The target is a bacterial protein containing an AsnC/Lrp transcription regulator ligand binding domain, with this sequence: MRAYFVRIKCQLGESYTVANQLAELEIASEIHSTAGSFDLLVKLYLEDEVDVGHFVNENIHKVEGIRDTETLVTFRAF

The starting binder is an 80-residue minibinder: SNLEVEGVAAIRAHPDGDNVTMRGQITVFLIDPDGRVVRAIKADPIVKDVTRDERAKAFAYILGENRRFLDDIEEEVAAQ

Modelled complex:
Amino acid sequence: MRAYFVRIKCQLGESYTVANQLAELEIASEIHSTAGSFDLLVKLYLEDEVDVGHFVNENIHKVEGIRDTETLVTFRAF
Amino acid sequence: SNLEVEGVAAIRAHPDGDNVTMRGQITVFLIDPDGRVVRAIKADPIVKDVTRDERAKAFAYILGENRRFLDDIEEEVAAQ
Repeated sequence: MRAYFVRIKCQLGESYTVANQLAELEIASEIHSTAGSFDLLVKLYLEDEVDVGHFVNENIHKVEGIRDTETLVTFRAF
Repeated sequence: SNLEVEGVAAIRAHPDGDNVTMRGQITVFLIDPDGRVVRAIKADPIVKDVTRDERAKAFAYILGENRRFLDDIEEEVAAQ
């Protein structure tokens, strides 16, 4: 299992709608409302074999009301 | 060298019509044995304009290039 973080910029006024859709998909371990240039922070907890680019494309980008995503990938084990 | 090397890649997808601008940039941190960041090295961003169908492939390409940048720094640090 490996953690990834996705910052999401929503269409104006769509943050609650997007957050609810993501929660209903049950693919995020955490969903947070944020301030600044993005509206949501989503934590994904994925099997090591999962390609995060395909996962984000198939599961996050299909949600209506999303403008931009930014996926944070960490390198180097602790 | 006693420095540890860590990195964070930020890969952004910005759709505009039938196209998506994919932008990825890695920051590499050199960390001393006390856990202090003694240097942060930011790579030049990689930008690809692709179709929506190509998003996942572009993501993988950018991530691979970000990993290579980190690996190159890790090798240089290990050689010191």

The site centers on a target strand running from Arg67 to Arg76. The binder's first strand lies alongside it, with binder Gly7, Ala9, Ile11 and Ala13 making backbone hydrogen bonds to target Phe75, Val73, Thr71 and Thr69, respectively. A binder helix covers the nonpolar side chains of target Val73 and Phe75 and meets a target helix at Val52, Gly53, His54, Asn57 and His61.

Nothing here is measured in a lab: every structure and every effect on binding is a computed prediction. Each design is made from, and compared with, the best one so far, called the working design.

## Design 1: Ala13Asn

With Ala13Asn on the binder, predicted binding is flat against the starting design. Position 13 keeps its backbone hydrogen bond to target Thr69, and the longer side chain now reaches target His61. Strand pairing uses main-chain atoms, which may be why it survives the substitution. The added contact brings no evident benefit, so the start remains the working design.

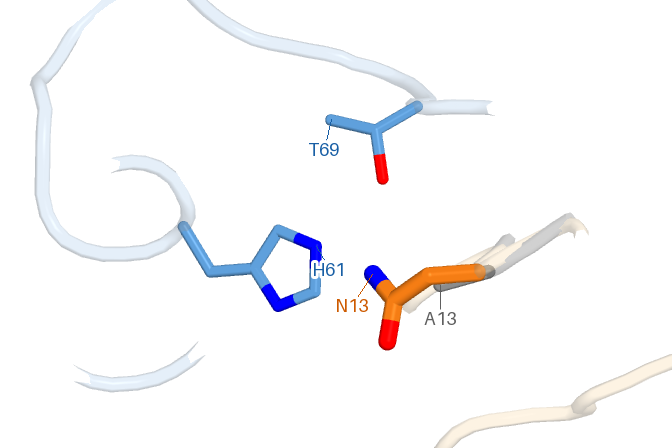
Ala13Asn beside target His61 and Thr69, with the old side chain in gray, the new one in orange and target residues in blue. In every panel, a dashed line is a polar contact in that particular model; the text follows the consensus of the predictions, so the two can differ.

## Design 2: Arg12Lys, Ala13Ser, Leu63Glu

The binder is changed by Arg12Lys, Ala13Ser and Leu63Glu, and what follows for predicted binding is severe impairment. In the working design, binder Arg12 forms a salt bridge with target Asp68, Ala13 pairs with target Thr69, and Leu63, on the helix, rests against target Val73 and Phe75. The variant cannot be placed reliably on the target. Putting a charged glutamate against two nonpolar side chains is a plausible cause, though this design cannot separate the three substitutions.

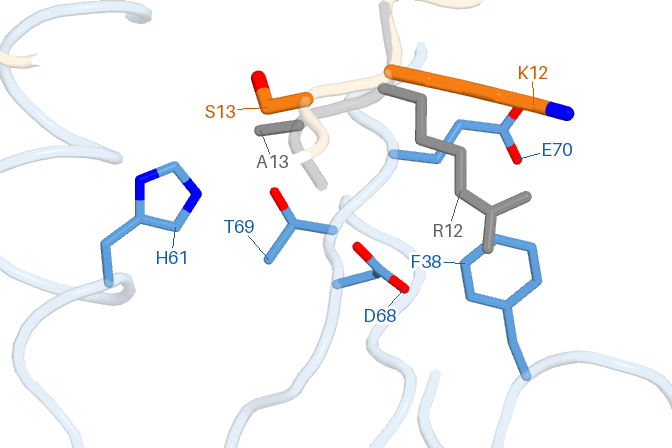
Arg12Lys and Ala13Ser with target Phe38, His61, Asp68, Thr69 and Glu70.

## Design 3: Glu6Trp, Gly7Asn, Glu74Tyr

The variant with Glu6Trp, Gly7Asn and Glu74Tyr is predicted to bind less tightly than the working design. On the binder strand, Glu6 lies against target Arg76 and Phe78, whereas tryptophan finds no lasting partner. Asn7 touches target Phe75 and bonds to its backbone, but the main-chain pairing made by glycine is gone. On the helix, Tyr74 trades a salt bridge with target Arg76 for contact with Phe78. Binder Arg12 also loses packing against target Phe38 and Asp68. Any of these losses could contribute.

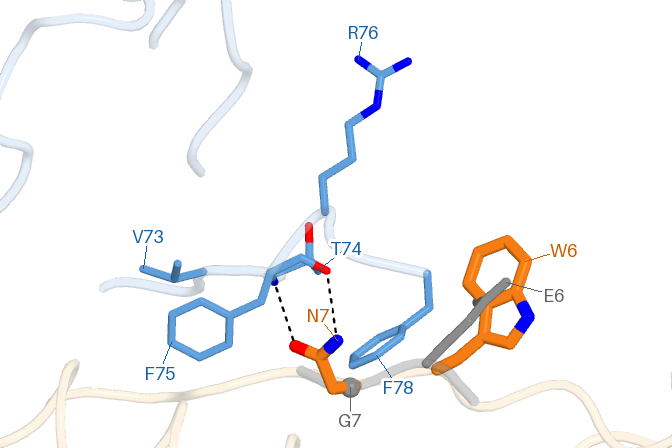
Gly7Asn and Glu6Trp with target Val73, Thr74, Phe75, Arg76 and Phe78.

## Design 4: Ile11Tyr

The modelled interaction of the Ile11Tyr variant loses a great deal of strength against the working design. Binder Ile11 sits in the middle of the paired strand, its backbone bonded to target Thr71. With tyrosine there is no dependable bound structure to inspect. Isoleucine is compact and well suited to strands, and one inference is that a long aromatic side chain with a polar tip does not fit in its place.

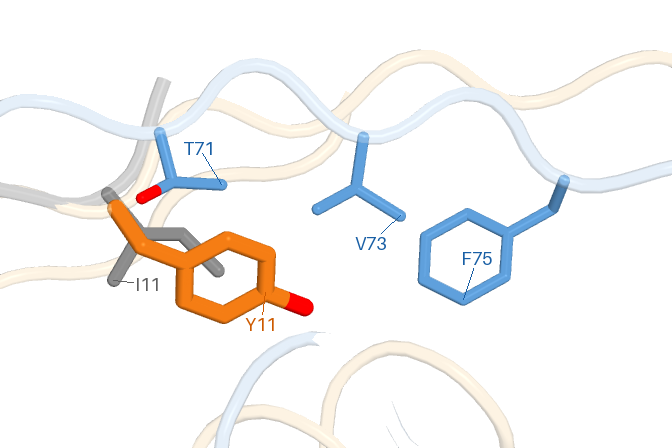
Ile11Tyr with target Thr71, Val73 and Phe75.

## Design 5: Val5Gln, Ala13Asp, Ala56Gln

With Val5Gln, Ala13Asp and Ala56Gln, predicted binding goes down sharply. Beforehand, binder Val5 only grazes target Arg76, Ala13 pairs with target Thr69, and Ala56, on the helix, sits against target His54. Afterward, the binder's placement is too uncertain to assign contacts. Aspartate is a poor strand former and would lie near the target's acidic Asp68 and Glu70, while glutamine may crowd position 56. Neither explanation is tested alone.

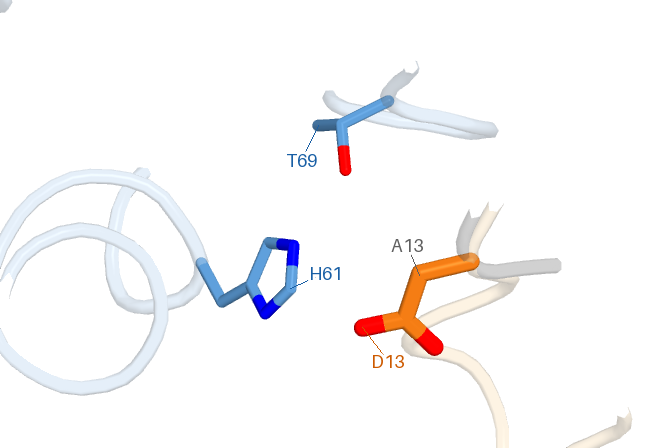
Ala13Asp with target His61 and Thr69.

## Design 6: Arg12Lys

Arg12Lys alone on the binder brings predicted binding down relative to the working design. Arginine lies against target Phe38, Asp68 and Glu70 and forms a salt bridge with Asp68. Lysine keeps the charge but engages only Glu70, moving the salt bridge there. Farther away, binder Glu6 and Glu74 lose their contacts with target Arg76, while Val5 and Glu74 pick up target Ala77. Even a conservative substitution can shift distant contacts, and the cost may lie in that wider rearrangement.

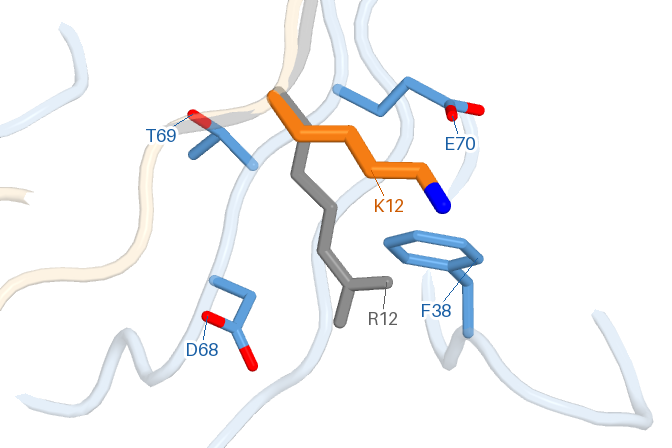
Arg12Lys with target Phe38, Asp68, Thr69 and Glu70.

## Design 7: Ala13Ser, Arg55Tyr, Glu74Pro

The binder takes Ala13Ser, Arg55Tyr and Glu74Pro, and the predicted result is enhanced binding. On the binder helix, Arg55 hydrogen-bonds to target Asn57 and His61. Tyrosine gives up those bonds but stays against both residues and also covers target Gly53, where the lack of a side chain may leave room for a flat ring. Ser13 preserves the backbone bond to target Thr69, and Pro74 drops the salt bridge with target Arg76.

The binder strand also gains hydrogen bonds at both ends, from Val5 to target Ala77 and from His14 to the backbone of target Arg67, while some packing on target Phe75 and Arg76 is lost. No single substitution can take the credit, and all three pass into the new working design.

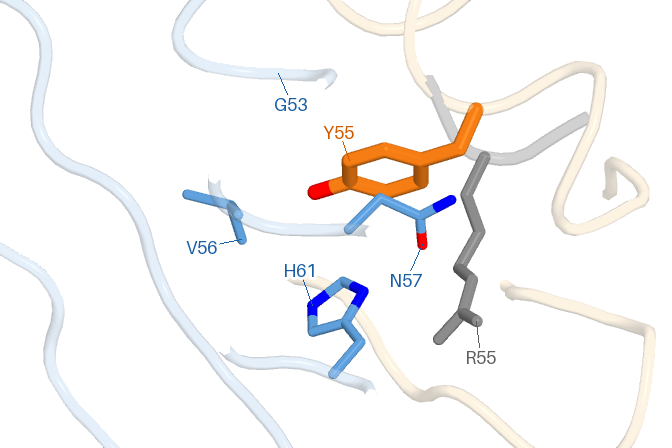
Arg55Tyr with target Gly53, Val56, Asn57 and His61.

## Design 8: Phe59Arg

The complex between the target and the Phe59Arg variant is predicted to be far weaker than that of the working design. From the binder helix, Phe59 spans target Val52, Gly53, Thr71 and Val73, reaching both helix and strand. Arginine retains only Gly53, and nearby binder Ala56 loses target His54. This largely nonpolar patch seems to suit a broad ring much better than a flexible, charged chain.

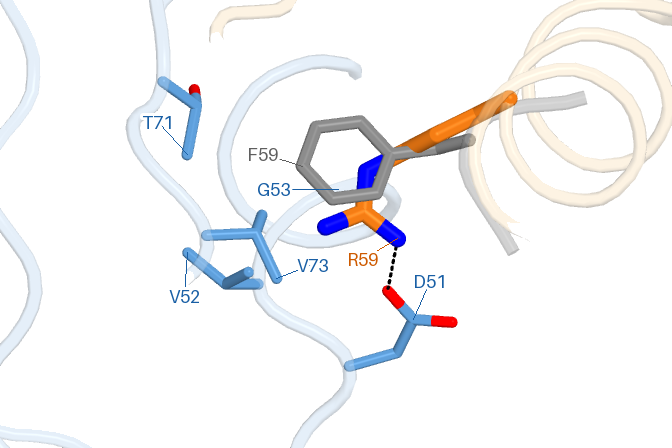
Phe59Arg with target Asp51, Val52, Gly53, Thr71 and Val73.

## Design 9: Arg67Val

The interaction made by the binder's Arg67Val variant loses predicted strength against the working design. This helix arginine only brushes target Arg76, Ala77 and Phe78, and valine holds no consistent contact, so the local change explains little. The binder strand offers a possible reason: Val5 and Gly7 lose their backbone bonds to target Ala77 and Phe75. New packing of binder Val5 and Ala9 on Phe75 apparently does not compensate.

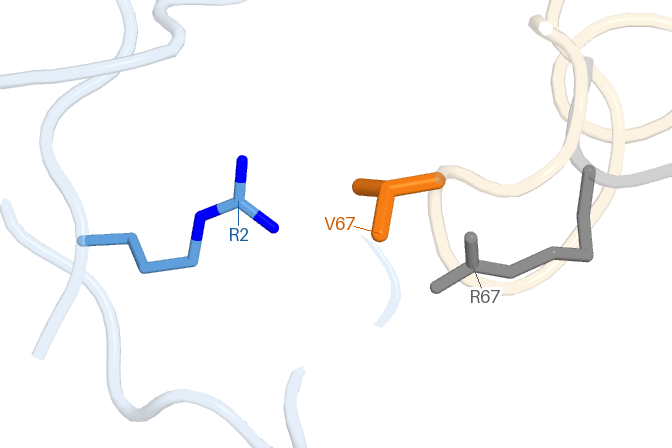
Binder Arg67Val with target Arg2, the old binder superimposed on the new pose.

## Design 10: Gly7Ser

With Gly7Ser, predicted binding stays put. Serine makes the same backbone hydrogen bond to target Phe75 as glycine, suggesting that this strand position has room for a small side chain. Target Phe75 gains contact with binder Leu63 and loses it with Leu70. The working design keeps its glycine.

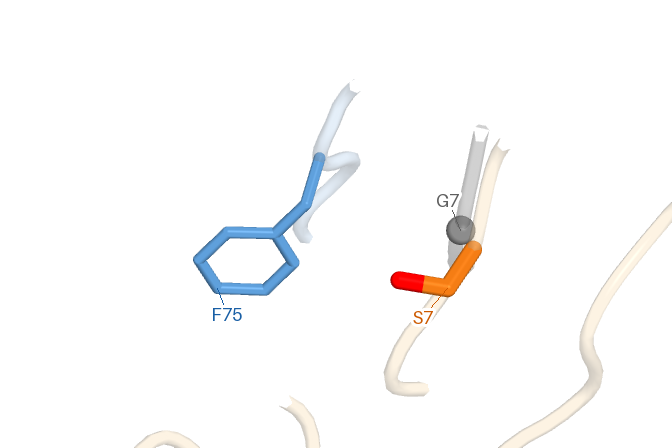
Gly7Ser with target Phe75.

## Design 11: Arg12Ala

Arg12Ala on the binder leaves predicted binding level with the working design. Alanine gives up the salt bridge to target Asp68 and the packing on Phe38, Asp68 and Glu70, and merely skims Thr69 and Glu70. Elsewhere, binder Leu63 gains target Phe75. Arginine's contacts thus appear dispensable here, perhaps because water competes well for charged groups. Lysine was tried in an earlier working design, so the two results are not directly comparable. Arg12 stays.

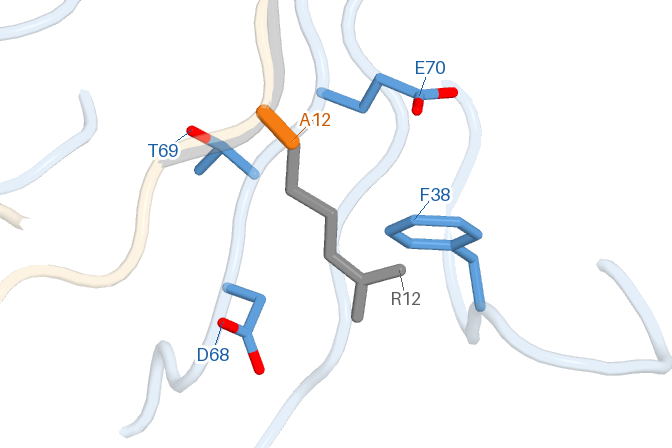
Arg12Ala with target Phe38, Asp68, Thr69 and Glu70.

## Design 12: Gly7Trp, Ile11Lys, Arg67Tyr

The binder is changed by Gly7Trp, Ile11Lys and Arg67Tyr, and predicted binding is greatly impaired. Binder Gly7 and Ile11 ordinarily pair with target Phe75 and Thr71, while binder Arg67 lightly touches the target's last few residues. The variant yields no trustworthy bound arrangement. Its fate resembles that of Ile11Tyr, which casts suspicion on the lysine, but either new aromatic residue could also be responsible.

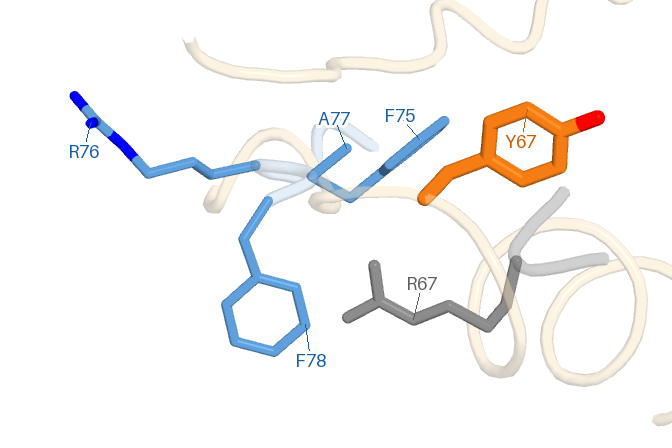
Binder Arg67Tyr with target Phe75, Arg76, Ala77 and Phe78, the variant superimposed on the earlier design's pose.

## Design 13: Phe59Ile

The Phe59Ile variant is expected to bind the target less tightly than the working design. Like arginine at this helix position, isoleucine touches target Gly53 but misses Val52, Thr71 and Val73. A new hydrogen bond appears from binder Arg52 to the backbone of target His61. The penalty is smaller than with arginine, suggesting that nonpolar character helps but that the ring's reach and shape matter too.

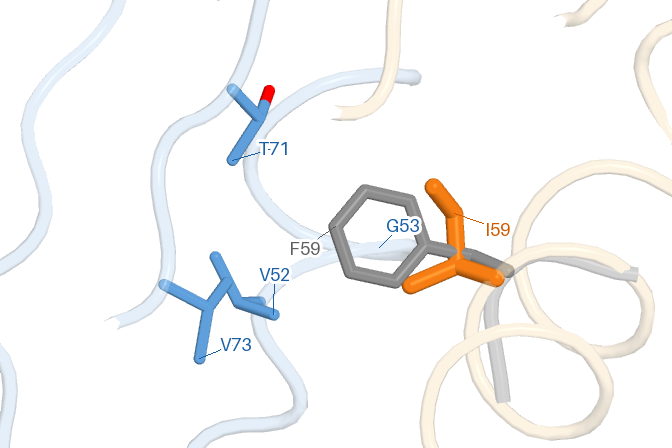
Phe59Ile with target Val52, Gly53, Thr71 and Val73.

## Design 14: Asn66Met

The computed interaction of the Asn66Met variant is weaker than that of the working design. Both side chains reach from the binder helix to target Phe75, and methionine is usually a good neighbor for a ring, so the direct contact does not explain the result. The cost may be indirect. Binder Ala9 and Arg67 gain contact with Phe75, but Val5 loses its backbone bond and packing with target Ala77, and Phe59 loses target Val73.

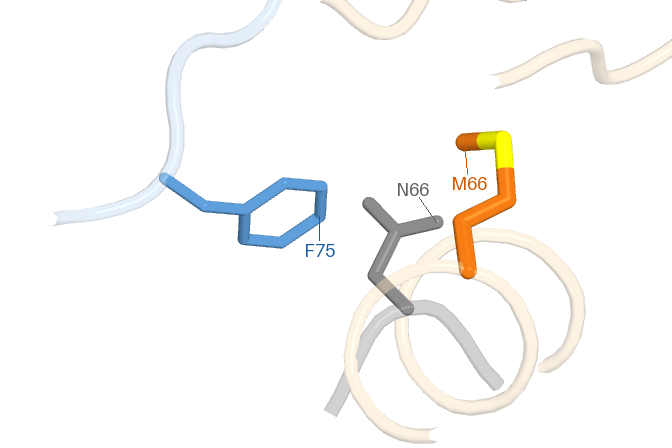
Asn66Met with target Phe75.

## Design 15: Ala9Trp

With Ala9Trp, modelled binding goes down. Tryptophan keeps the strand's backbone bond to target Val73 and adds packing on Val73, Thr74 and Phe75, and binder Val8 gains Thr74 as well. However, binder Val5 comes away from target Ala77, and Asn66 from target Phe75. The large ring may win its contacts by displacing its neighbors, so a substitution has to be judged across the whole interface.

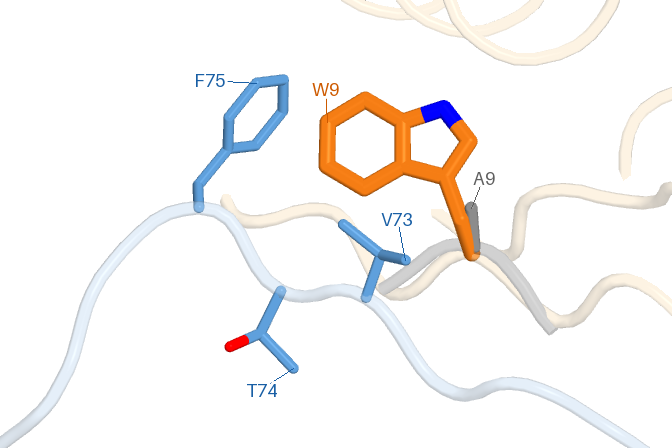
Ala9Trp with target Val73, Thr74 and Phe75.

## Design 16: Leu70Ser

With Leu70Ser on the binder, predicted binding is flat against the working design. Leu70, toward the end of the helix, rests on target Phe75 and Ala77, whereas the small, polar serine makes no persistent contact. Leucine's packing therefore seems to contribute little. The substitution is not carried forward.

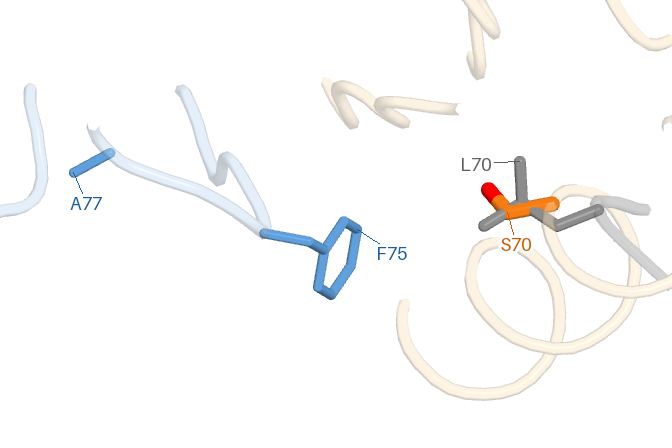
Leu70Ser with target Phe75 and Ala77.

## Design 17: Leu70Phe

The binder is changed by Leu70Phe, and what follows for predicted binding is enhancement. Phenylalanine keeps leucine's contacts with target Phe75 and Ala77 and extends to Arg76. Binder Ala9 and Arg67 also gain target Phe75, although Val5, Phe59 and Asn66 each lose some packing. A broad ring plausibly covers this end of the target strand better than leucine or serine can. A position that tolerates a smaller residue can still reward a larger one, and Phe70 joins the working design.

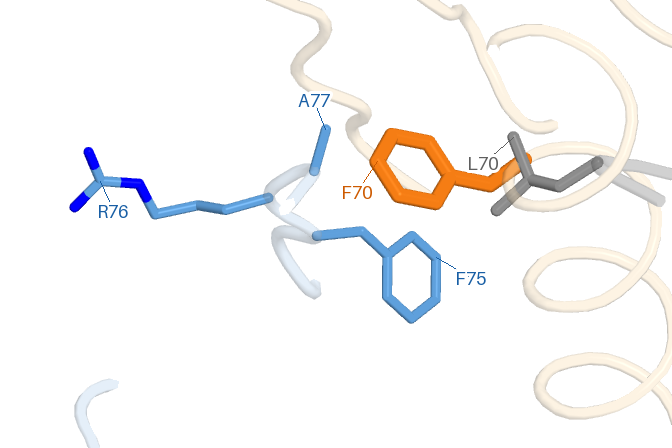
Leu70Phe with target Phe75, Arg76 and Ala77.

## Design 18: Pro15Leu

The complex between the target and the Pro15Leu variant is predicted to be tighter than that of the working design. At the end of the binder's first strand, Pro15 touches target His61. Leucine keeps that contact, adds target Ile66 and Arg67, and forms a main-chain hydrogen bond with that arginine, while binder His14 loses its bond to the same backbone. Proline has no amide hydrogen to donate, so leucine may help both by extending the strand pairing and by adding nonpolar packing. The substitution is kept.

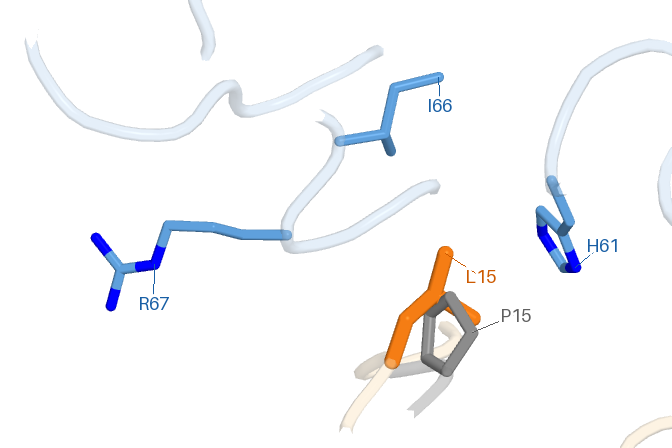
Pro15Leu with target His61, Ile66 and Arg67.

## What the predictions favor

The best design overall is Design 18, which carries Ala13Ser, Pro15Leu, Arg55Tyr, Leu70Phe and Glu74Pro. Its interface is modelled with confidence, and it is predicted to bind far better than the start.

Its sequence is: SNLEVEGVAAIRSHLDGDNVTMRGQITVFLIDPDGRVVRAIKADPIVKDVTRDEYAKAFAYILGENRRFFDDIPEEVAAQ

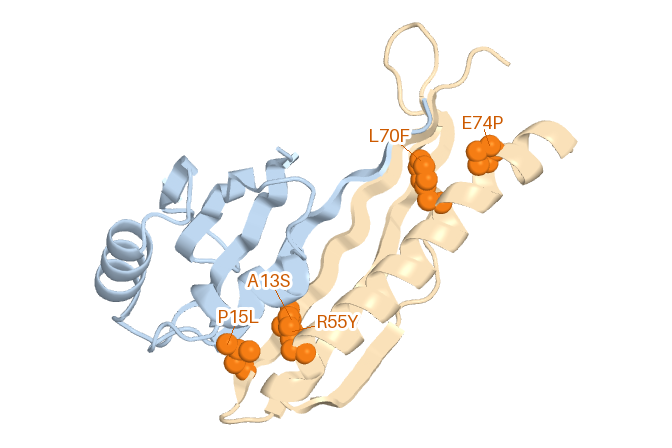
The whole final complex, with the target in pale blue, the binder in pale orange and side chains that differ from the start as orange spheres.

The predictions favor a binder strand whose backbone pairs with the target from Arg67 to Ala77, through binder positions 5, 7, 9, 11, 13 and 15. Along it they prefer small residues at 7 and 9, isoleucine at 11 and leucine over proline at 15. Position 13 accepts alanine, serine or asparagine, and the salt bridge from position 12 appears optional, although lysine there fares worse than arginine.

On the binder helix, they favor phenylalanine at 59, against target Val52, Gly53 and Thr71, and at 70, against target Phe75 through Ala77. Tyrosine at 55 and a nonpolar leucine at 63 fit the same picture, though the evidence for both comes from combined substitutions. Binder Asn66 and Arg67 do better than the nonpolar replacements tried singly.

The predictions argue against tyrosine at 11, tryptophan at 9, losing the ring at 59 and, less certainly, charge at 11 or 63. Added packing seems worth keeping only when the backbone pairing stays intact out to its ends.